Student: The target is a DUF3846 domain-containing protein from Bacillus: MKKAILVNHQNNRIIELPSTLQERQKLVGADFLNVLRLSNNIDIWYDDEGANKQLDYLSEITEPNGDKHVLFGNYFVTSVNDEGETIGLSEEQIKYFSTFGYRVWKKHK

The starting antibody Fv, numbered sequentially along each chain, is: VH: QVQLVQSGAEVKKPGSSVKVSCKASGGDDDDDDEQFSWVRQAPGQGLEWMGGIFTSYGAVNYAQKFQGRVTITADESTSTAYMELSSLRSEDTAVYYCAREGPGYYLDVWGQGTTVTVSS VL: DIQMTQSPSSVSTSVGDRVTITCRASQDLIFTFAWYQQKPGKAPKLLIYDADKLQSGVPSRFSGSGSGTDFTLTISTLQPEDFATYYCQQFNGRVSTFGGGTKVDIK

This is the structural model for those sequences.
Amino acid sequence: MKKAILVNHQNNRIIELPSTLQERQKLVGADFLNVLRLSNNIDIWYDDEGANKQLDYLSEITEPNGDKHVLFGNYFVTSVNDEGETIGLSEEQIKYFSTFGYRVWKKHK
Amino acid sequence: QVQLVQSGAEVKKPGSSVKVSCKASGGDDDDDDEQFSWVRQAPGQGLEWMGGIFTSYGAVNYAQKFQGRVTITADESTSTAYMELSSLRSEDTAVYYCAREGPGYYLDVWGQGTTVTVSS
Amino acid sequence: DIQMTQSPSSVSTSVGDRVTITCRASQDLIFTFAWYQQKPGKAPKLLIYDADKLQSGVPSRFSGSGSGTDFTLTISTLQPEDFATYYCQQFNGRVSTFGGGTKVDIK
């Protein structure tokens, strides 16, 4: 079973990674996905148009090394192999992601 | 070597508002990642987090106790954050600190504090 | 918002003593925890970040530990400059909360 982490502005949960692009797009409500490649073979998949959708919040994540990233809307987390293929998260990677900082900010106006 | 310099002490009447400024200087050029917190301390009391701002997005979070009375803003062109507290009461007498968040969520640089006295 | 219970509220102690300060959160913390030192008339100073990591320039006699809801600051051998008030801080992903403080005074 390929594991992923689905994150929204309130919580996250472990899910089975869907096999099709269309199912993955539905996880975050996106017509186009983009990827943020982080340390330890962690990929964050997010709505490529999320910043333009006038959401009233943003999510900030912080890697253990202090690098910060801003995400709009839901996103999901996967692993990647040396060939660039999307694969399921290991138990070690799930633990590693649990050490990330996570903050939600309200946008004014 | 970031330094935070706050505006001077204020004496206010109950029911009025106060706006404290916090100017950052001496840091690197990457202002769009700056995040500030406002923390107050009443005489003889502990630290109380009021709220914070992510300056490049104008995004804010407030402690529940201050929701509706506090407004935190920033002016990126002057590297200055502001905290405005309205409907002042005598229990709002305190030293008000701004603090910059370093790498992570920790407040590693603090301003000198601004004393606000609310008296009738 | 999470409530932080810091204990003791004060301790009267001597140079060379071991000092232990605890903080308990009302809910599990999922992000981060820090300790600050404050001397009279001064702004607070960061000592420990991420529960157990020493800030640059902080002496090794300071250490932090804990996870979940229970956190501890330890000063292994108190020095004269360590008489101060100590605060814990948690961050829950949106807002931050400080503990009530522990004043460390000379006996």

Tutor: Every structure and binding effect here is predicted rather than measured.

Student: Good or bad for binding: heavy-chain G58D with G104R?

Tutor: Good, by prediction. In CDR-H2, G58 only grazes target H108, whereas D58 packs against it and makes a backbone hydrogen bond. In CDR-H3, position 104 trades a backbone bond to target K68 for arginine's longer reach, touching target T62 and bonding to the T99 backbone. Both substitutions enter the incumbent, with the credit undivided.

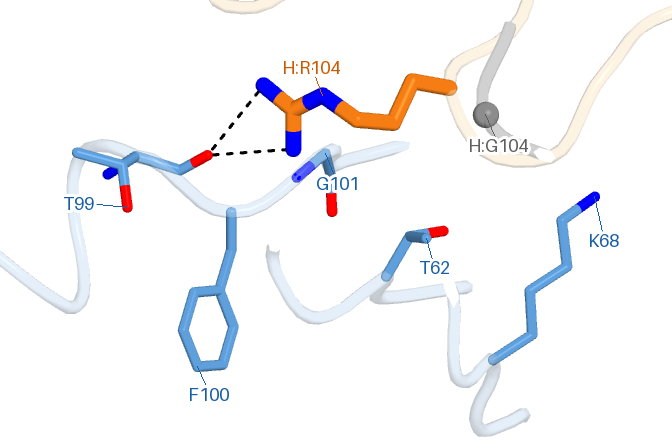
Heavy-chain G104R near target T62, K68 and T99, with the old side chain gray, the new orange and target residues blue. These views use one predicted model apiece and draw its polar contacts as dashes; the text follows the consensus of the predictions, so the two can differ.

Student: Would heavy-chain V60T bind less well than the incumbent?

Tutor: No, about as well in the model. Either residue in this CDR-H2 position pairs backbones with target K106 and rests on H108. Threonine adds a hydrogen bond to H108 without evident benefit, so V60 stays.

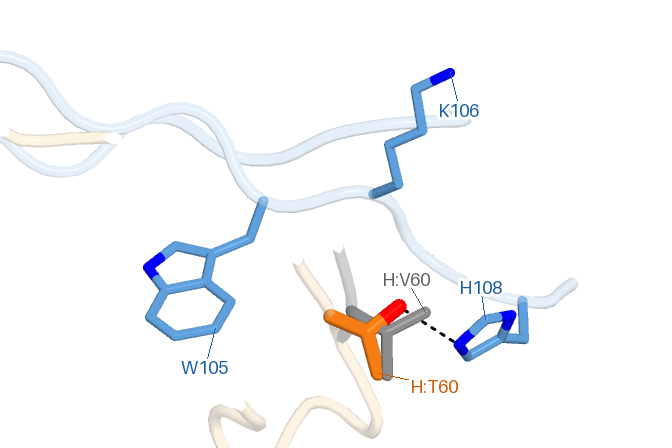
Heavy-chain V60T beside target K106 and H108.

Student: Would heavy-chain G52I with light-chain R94F outcompete the incumbent?

Tutor: Plausibly not; they are predicted to be evenly matched. Both original residues only skim the target. I52 in CDR-H2 now meets target R103 and W105, and F94 in CDR-L3 meets V104 and K106. The added contacts bring no net gain, and neither substitution is kept.

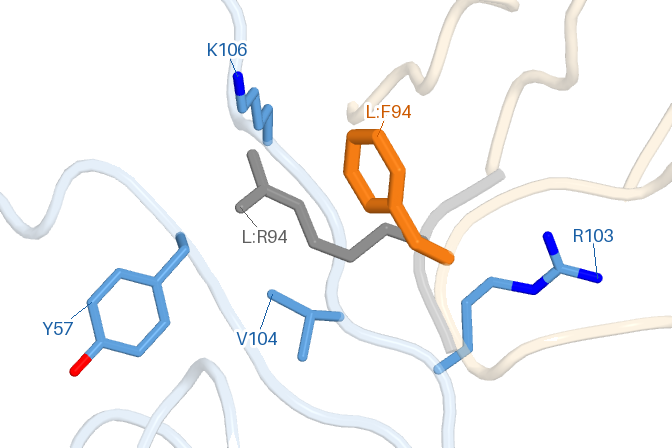
Light-chain R94F near target R103, V104 and K106.

Student: Would heavy-chain Q35H, V60P, G102T and Y105F together bind better or worse?

Tutor: Far worse, by prediction, with no reliable placement on the target. Proline lacks the backbone NH used in strand pairing, so it may disrupt the link to target K106. The hydrogen bonds from Q35 to target E60 and K68, and from Y105 to target E60 and T62, are also at risk. No single substitution can be blamed.

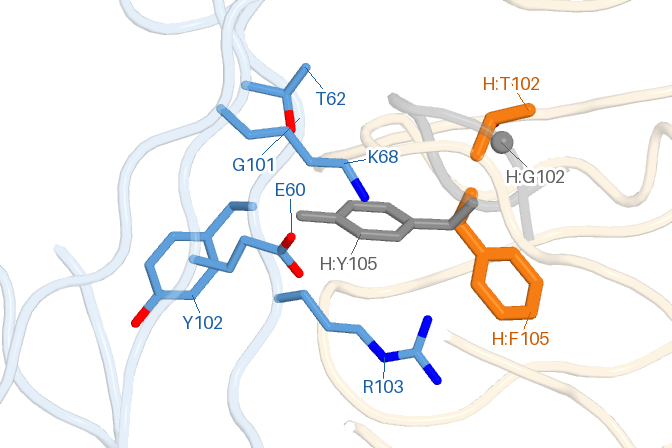
Heavy-chain Y105F and G102T, laid onto the earlier pose, near target E60, T62 and K68.

Student: Good or bad for binding: heavy-chain D58G with light-chain R94I?

Tutor: Bad, the model predicts. G58 gives up the bond and packing with target H108. I94 merely brushes target V104, where arginine also skimmed Y57 and R103. This pair alone cannot tell us which loss matters.

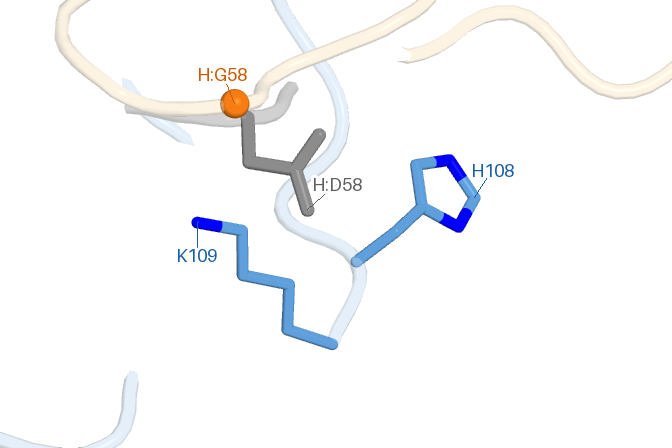
Heavy-chain D58G near target H108 and K109.

Student: Would heavy-chain E101W bind less well than the incumbent?

Tutor: Yes, much less well by prediction, and no trustworthy pose emerges. E101 in CDR-H3 forms a salt bridge with target R103. Tryptophan removes the negative charge and adds bulk, and either could explain the loss.

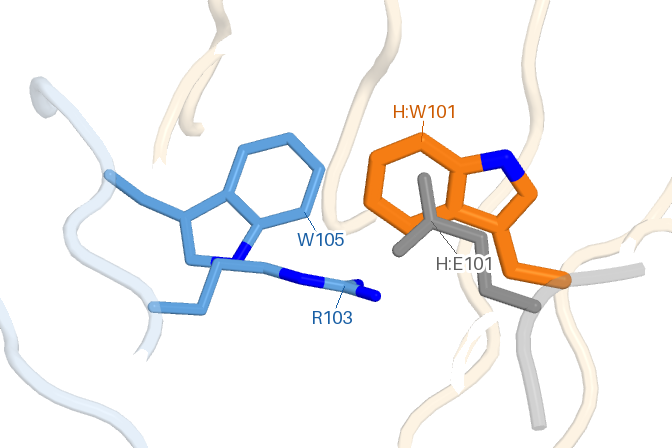
Heavy-chain E101W near target R103 and W105.

Student: Would heavy-chain A59I outcompete the incumbent?

Tutor: No, it is predicted to lose badly, with its placement uncertain. A59 lies against target W105 and K107, between CDR-H2 residues that bond to the target's backbone. A larger, branched side chain probably cannot fit at such close quarters.

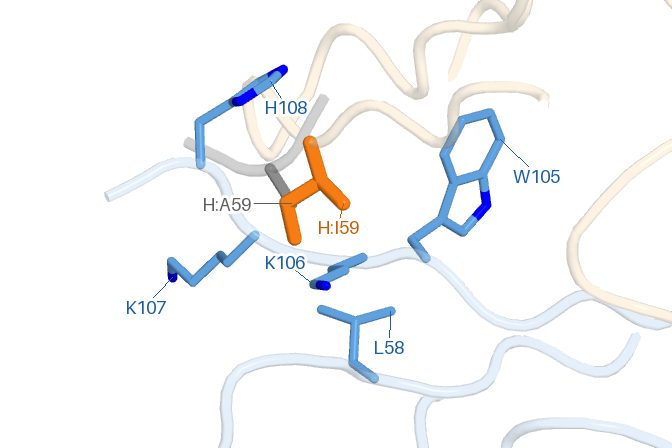
Heavy-chain A59I near target W105, K106 and K107.

Student: Would heavy-chain G52Y, F54Y and N61V with light-chain F31S bind better or worse?

Tutor: Much worse in the model, which finds no convincing pose. Valine cannot replace the N61 side-chain bond to the backbone of target V104, and serine removes the CDR-L1 ring resting on target Y102. The tyrosines may also crowd target W105, but these effects cannot be separated.

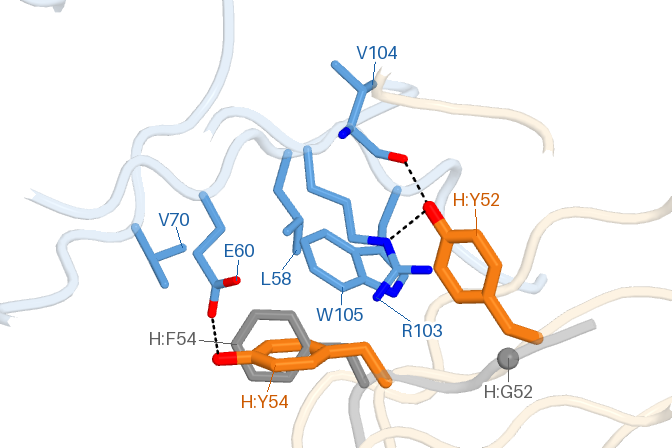
Heavy-chain F54Y and G52Y near target L58, V70 and W105.

Student: Good or bad for binding: heavy-chain D58G alone?

Tutor: Neither, by prediction, so D58 stays. Glycine loses the packing on target H108 but still bonds to it through its backbone. This suggests that G104R supplied the earlier gain, and that R94I, alone or in combination, caused the loss when paired with D58G.

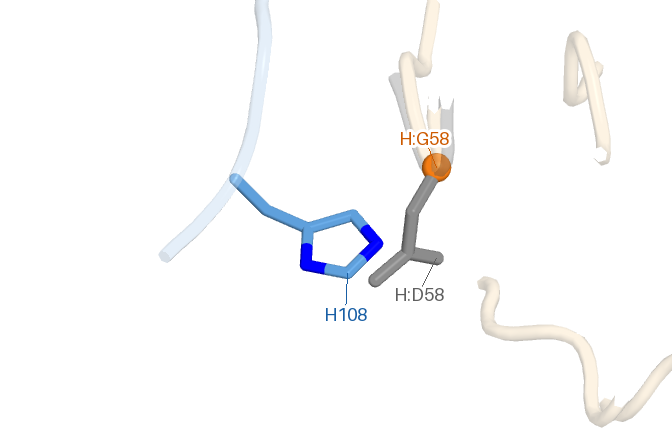
Heavy-chain D58G beside target H108.

Student: Would heavy-chain G52T, E101T and R104W with light-chain R94I bind less well?

Tutor: Yes, far less well in the model, with no dependable pose. E101T removes the charge that pairs with target R103, and R104W replaces the arginine that reaches the target's T99 backbone. Both are plausible causes, though neither is isolated.

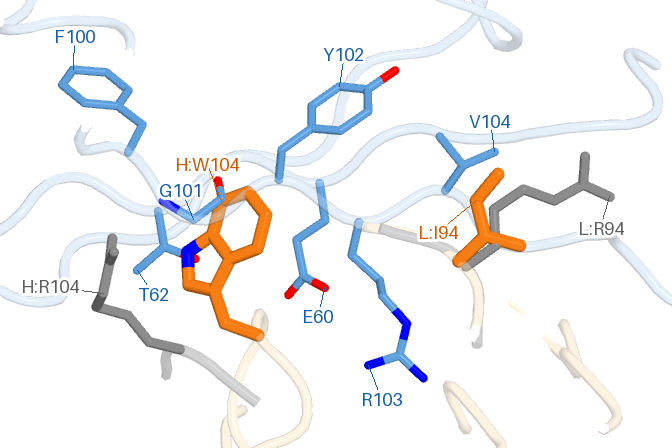
Heavy-chain R104W and light-chain R94I, laid onto the earlier pose, near target T62, R103 and V104.

Student: Would heavy-chain G52R with F54Y outcompete the incumbent?

Tutor: No, a heavy loss is predicted, and the pose is unresolved. F54 sits on target L58, E60, V70 and W105, a largely nonpolar patch that may not suit a hydroxyl. Arginine at 52 would put bulk and positive charge near target R103. Isoleucine was tolerated there, so glycine itself seems dispensable.

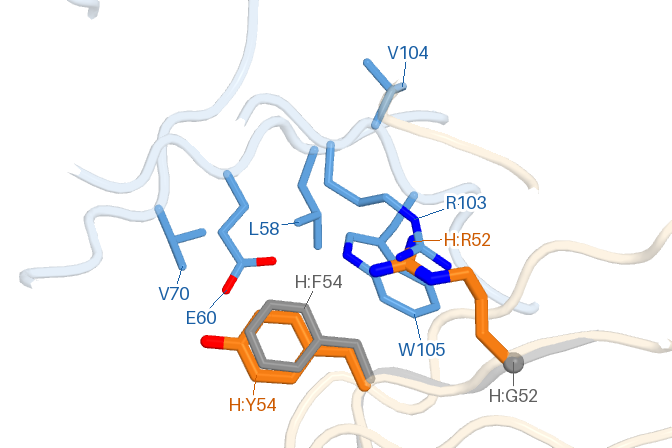
Heavy-chain F54Y and G52R, laid onto the earlier pose, near target L58, R103 and W105.

Student: Would light-chain G93A bind better or worse?

Tutor: Better, by prediction, and it joins the incumbent. This CDR-L3 residue keeps its backbone pairing with target V104, while the new methyl rests on target Y102. It probably fills a small gap and may also steady the loop.

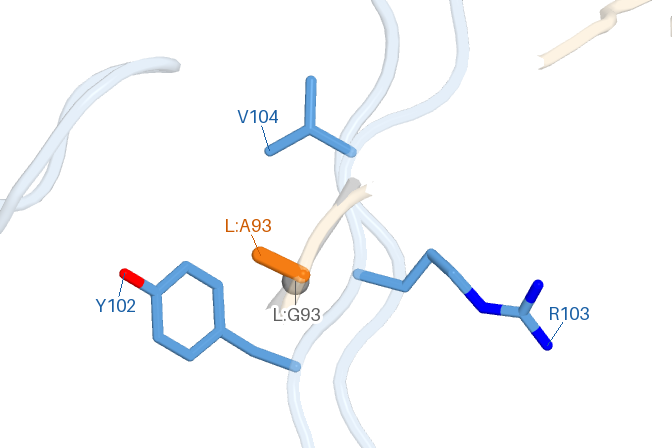
Light-chain G93A beside target Y102 and V104.

Student: Good or bad for binding: heavy-chain V60I and E101F with light-chain F31Q and R94H?

Tutor: Very bad in the model, which cannot settle on a pose. The salt bridge to target R103 is again impossible, a likely contributor. The other substitutions alter residues touching target H108, G101 and the H9 backbone, so they may share the blame.

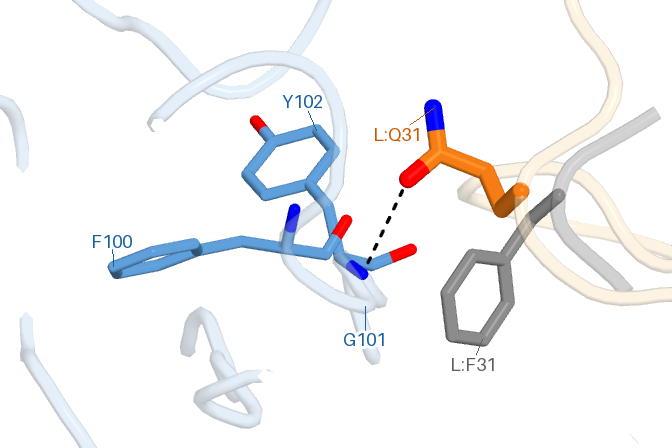
Light-chain F31Q near target F100, G101 and Y102.

Student: Would heavy-chain R104E with light-chain A93W bind less well?

Tutor: Yes, less well by prediction. W93 keeps the backbone pairing with target V104 and spreads over Q10, Y102 and V104. But E104 loses arginine's contact with target T62 and finds no lasting replacement. That fits a useful role for arginine, though tryptophan may carry its own cost.

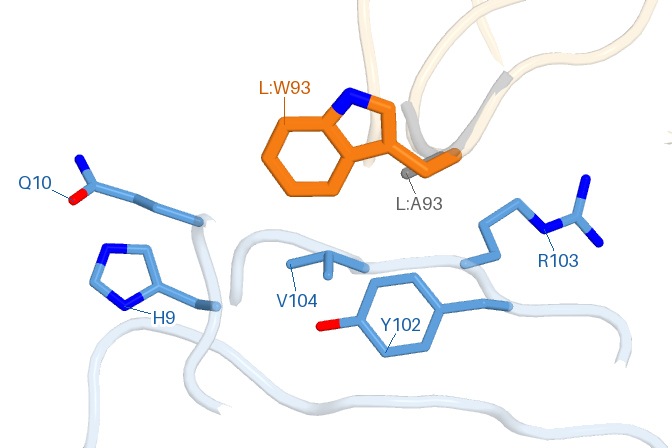
Light-chain A93W near target Q10, Y102 and V104.

Student: Would heavy-chain Q35A with Y105W outcompete the incumbent?

Tutor: No, it is expected to lose by a wide margin. In CDR-H1, A35 still touches target W105 but cannot hydrogen-bond to E60 or K68. In CDR-H3, the new tryptophan covers target G101, Y102 and R103 but loses tyrosine's bond to T62. Shedding these polar contacts together may be the cost.

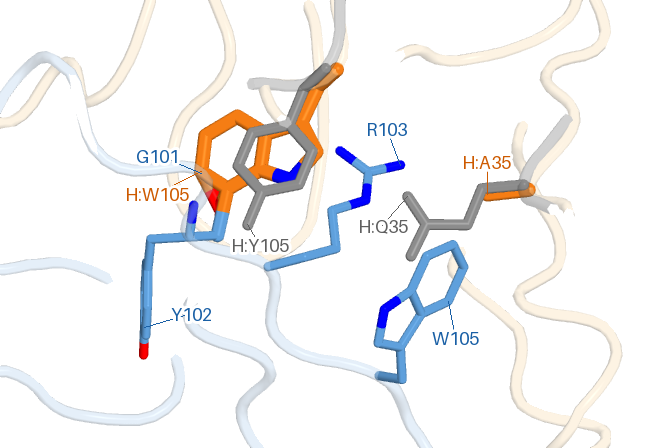
Heavy-chain Y105W and Q35A near target Y102, R103 and W105, with the old binder laid onto the new pose.

Student: Would heavy-chain D33T, F54L and Y105W with light-chain T32E bind better or worse?

Tutor: Far better, by prediction, and all four enter the incumbent. The pose shifts. Light-chain position 32 in CDR-L1, previously without a stable contact, now hydrogen-bonds to target N12 and Y102. Heavy-chain W105 again covers target G101, Y102 and R103, L54 keeps contact with target W105 while leaving L58 and V70, and T33 only grazes target E60 and K68.

No substitution earns sole credit. Since Y105W also appears in a much poorer variant, its value seems to depend on its partners.

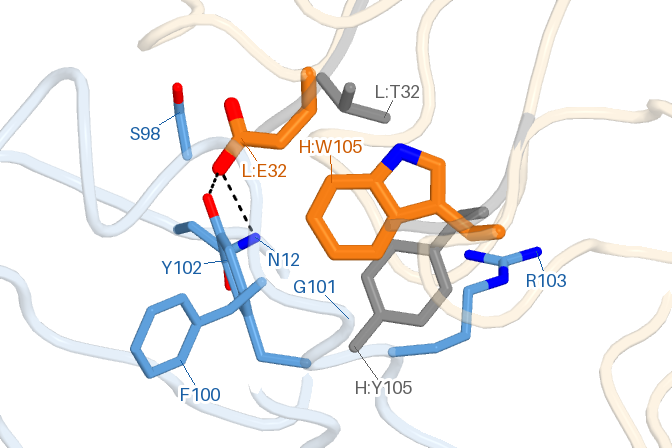
Heavy-chain Y105W and light-chain T32E near target N12, Y102 and R103, with the old binder laid onto the new pose.

Student: Good or bad for binding: light-chain I30K?

Tutor: Very bad, the model predicts. I30 in CDR-L1 nestles against target I5, N12, R13 and I14. Lysine leaves that patch and bonds to the backbone of target S98, while the pose moves and several older contacts return. Isoleucine probably anchors the shifted pose, in a spot ill suited to positive charge.

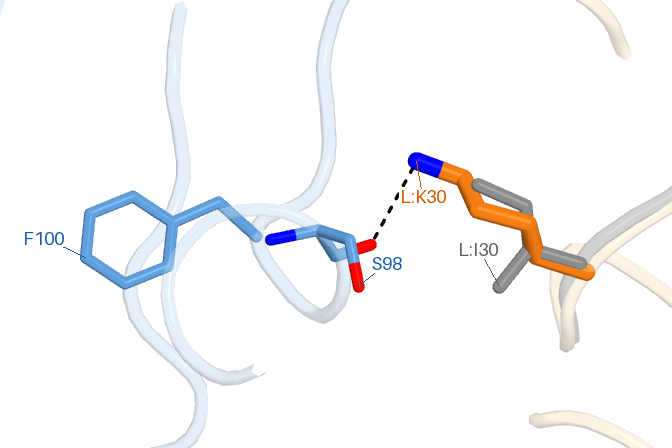
Light-chain I30K near target S98 and F100, with the old binder laid onto the new pose.

Student: Would heavy-chain Q35S bind less well than the incumbent?

Tutor: No, about as well by prediction, and Q35 stays. Serine loses the hydrogen bond to target E60 but still touches target W105, so that bond seems dispensable in this pose.

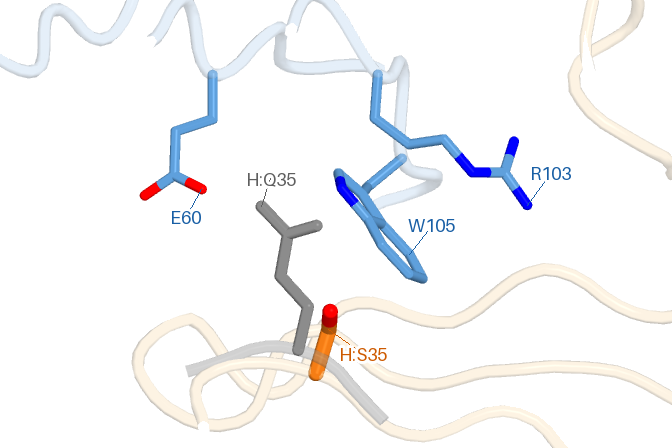
Heavy-chain Q35S near target E60 and W105.

Student: Which design is best overall?

Tutor: The incumbent with heavy-chain D33T, F54L, G58D, G104R and Y105W and light-chain T32E and G93A. It has a confidently modelled interface and is predicted to bind far better than the start: VH: QVQLVQSGAEVKKPGSSVKVSCKASGGDDDDDTEQFSWVRQAPGQGLEWMGGILTSYDAVNYAQKFQGRVTITADESTSTAYMELSSLRSEDTAVYYCAREGPRWYLDVWGQGTTVTVSS VL: DIQMTQSPSSVSTSVGDRVTITCRASQDLIFEFAWYQQKPGKAPKLLIYDADKLQSGVPSRFSGSGSGTDFTLTISTLQPEDFATYYCQQFNARVSTFGGGTKVDIK

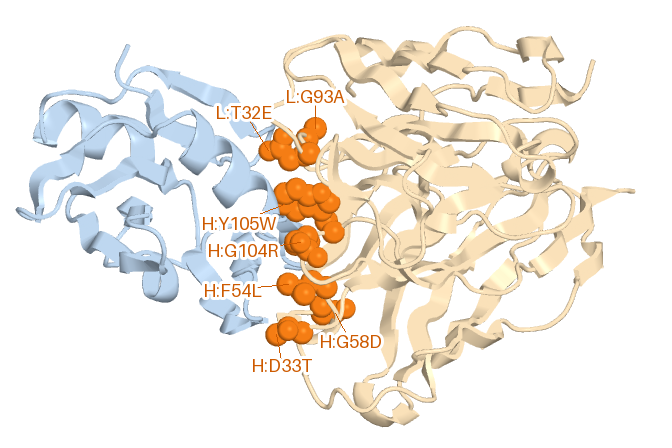
The final complex, with the target pale blue, the binder pale orange and side chains that differ from the start as orange spheres.

Student: What does this target want from a binder?

Tutor: The predictions favor gripping the stretch from target Y102 to K106. On the heavy chain, that means acidic E101 against target R103, a small residue at 59 against target W105, and backbone pairing from position 60 to target K106. They also support a long arginine at 104 and, as part of a combination, leucine at 54 and tryptophan at 105.

On the light chain, they favor alanine at 93 and hydrophobic I30 against target I5 and I14, with E32 bonding to target N12 and Y102 in the best combination.

They argue against bulk at heavy-chain 59, replacing heavy-chain E101, and lysine at light-chain 30. Heavy-chain 58, and 35 in the final pose, look more forgiving, and an extra hydrogen bond or more packing does not by itself improve predicted binding.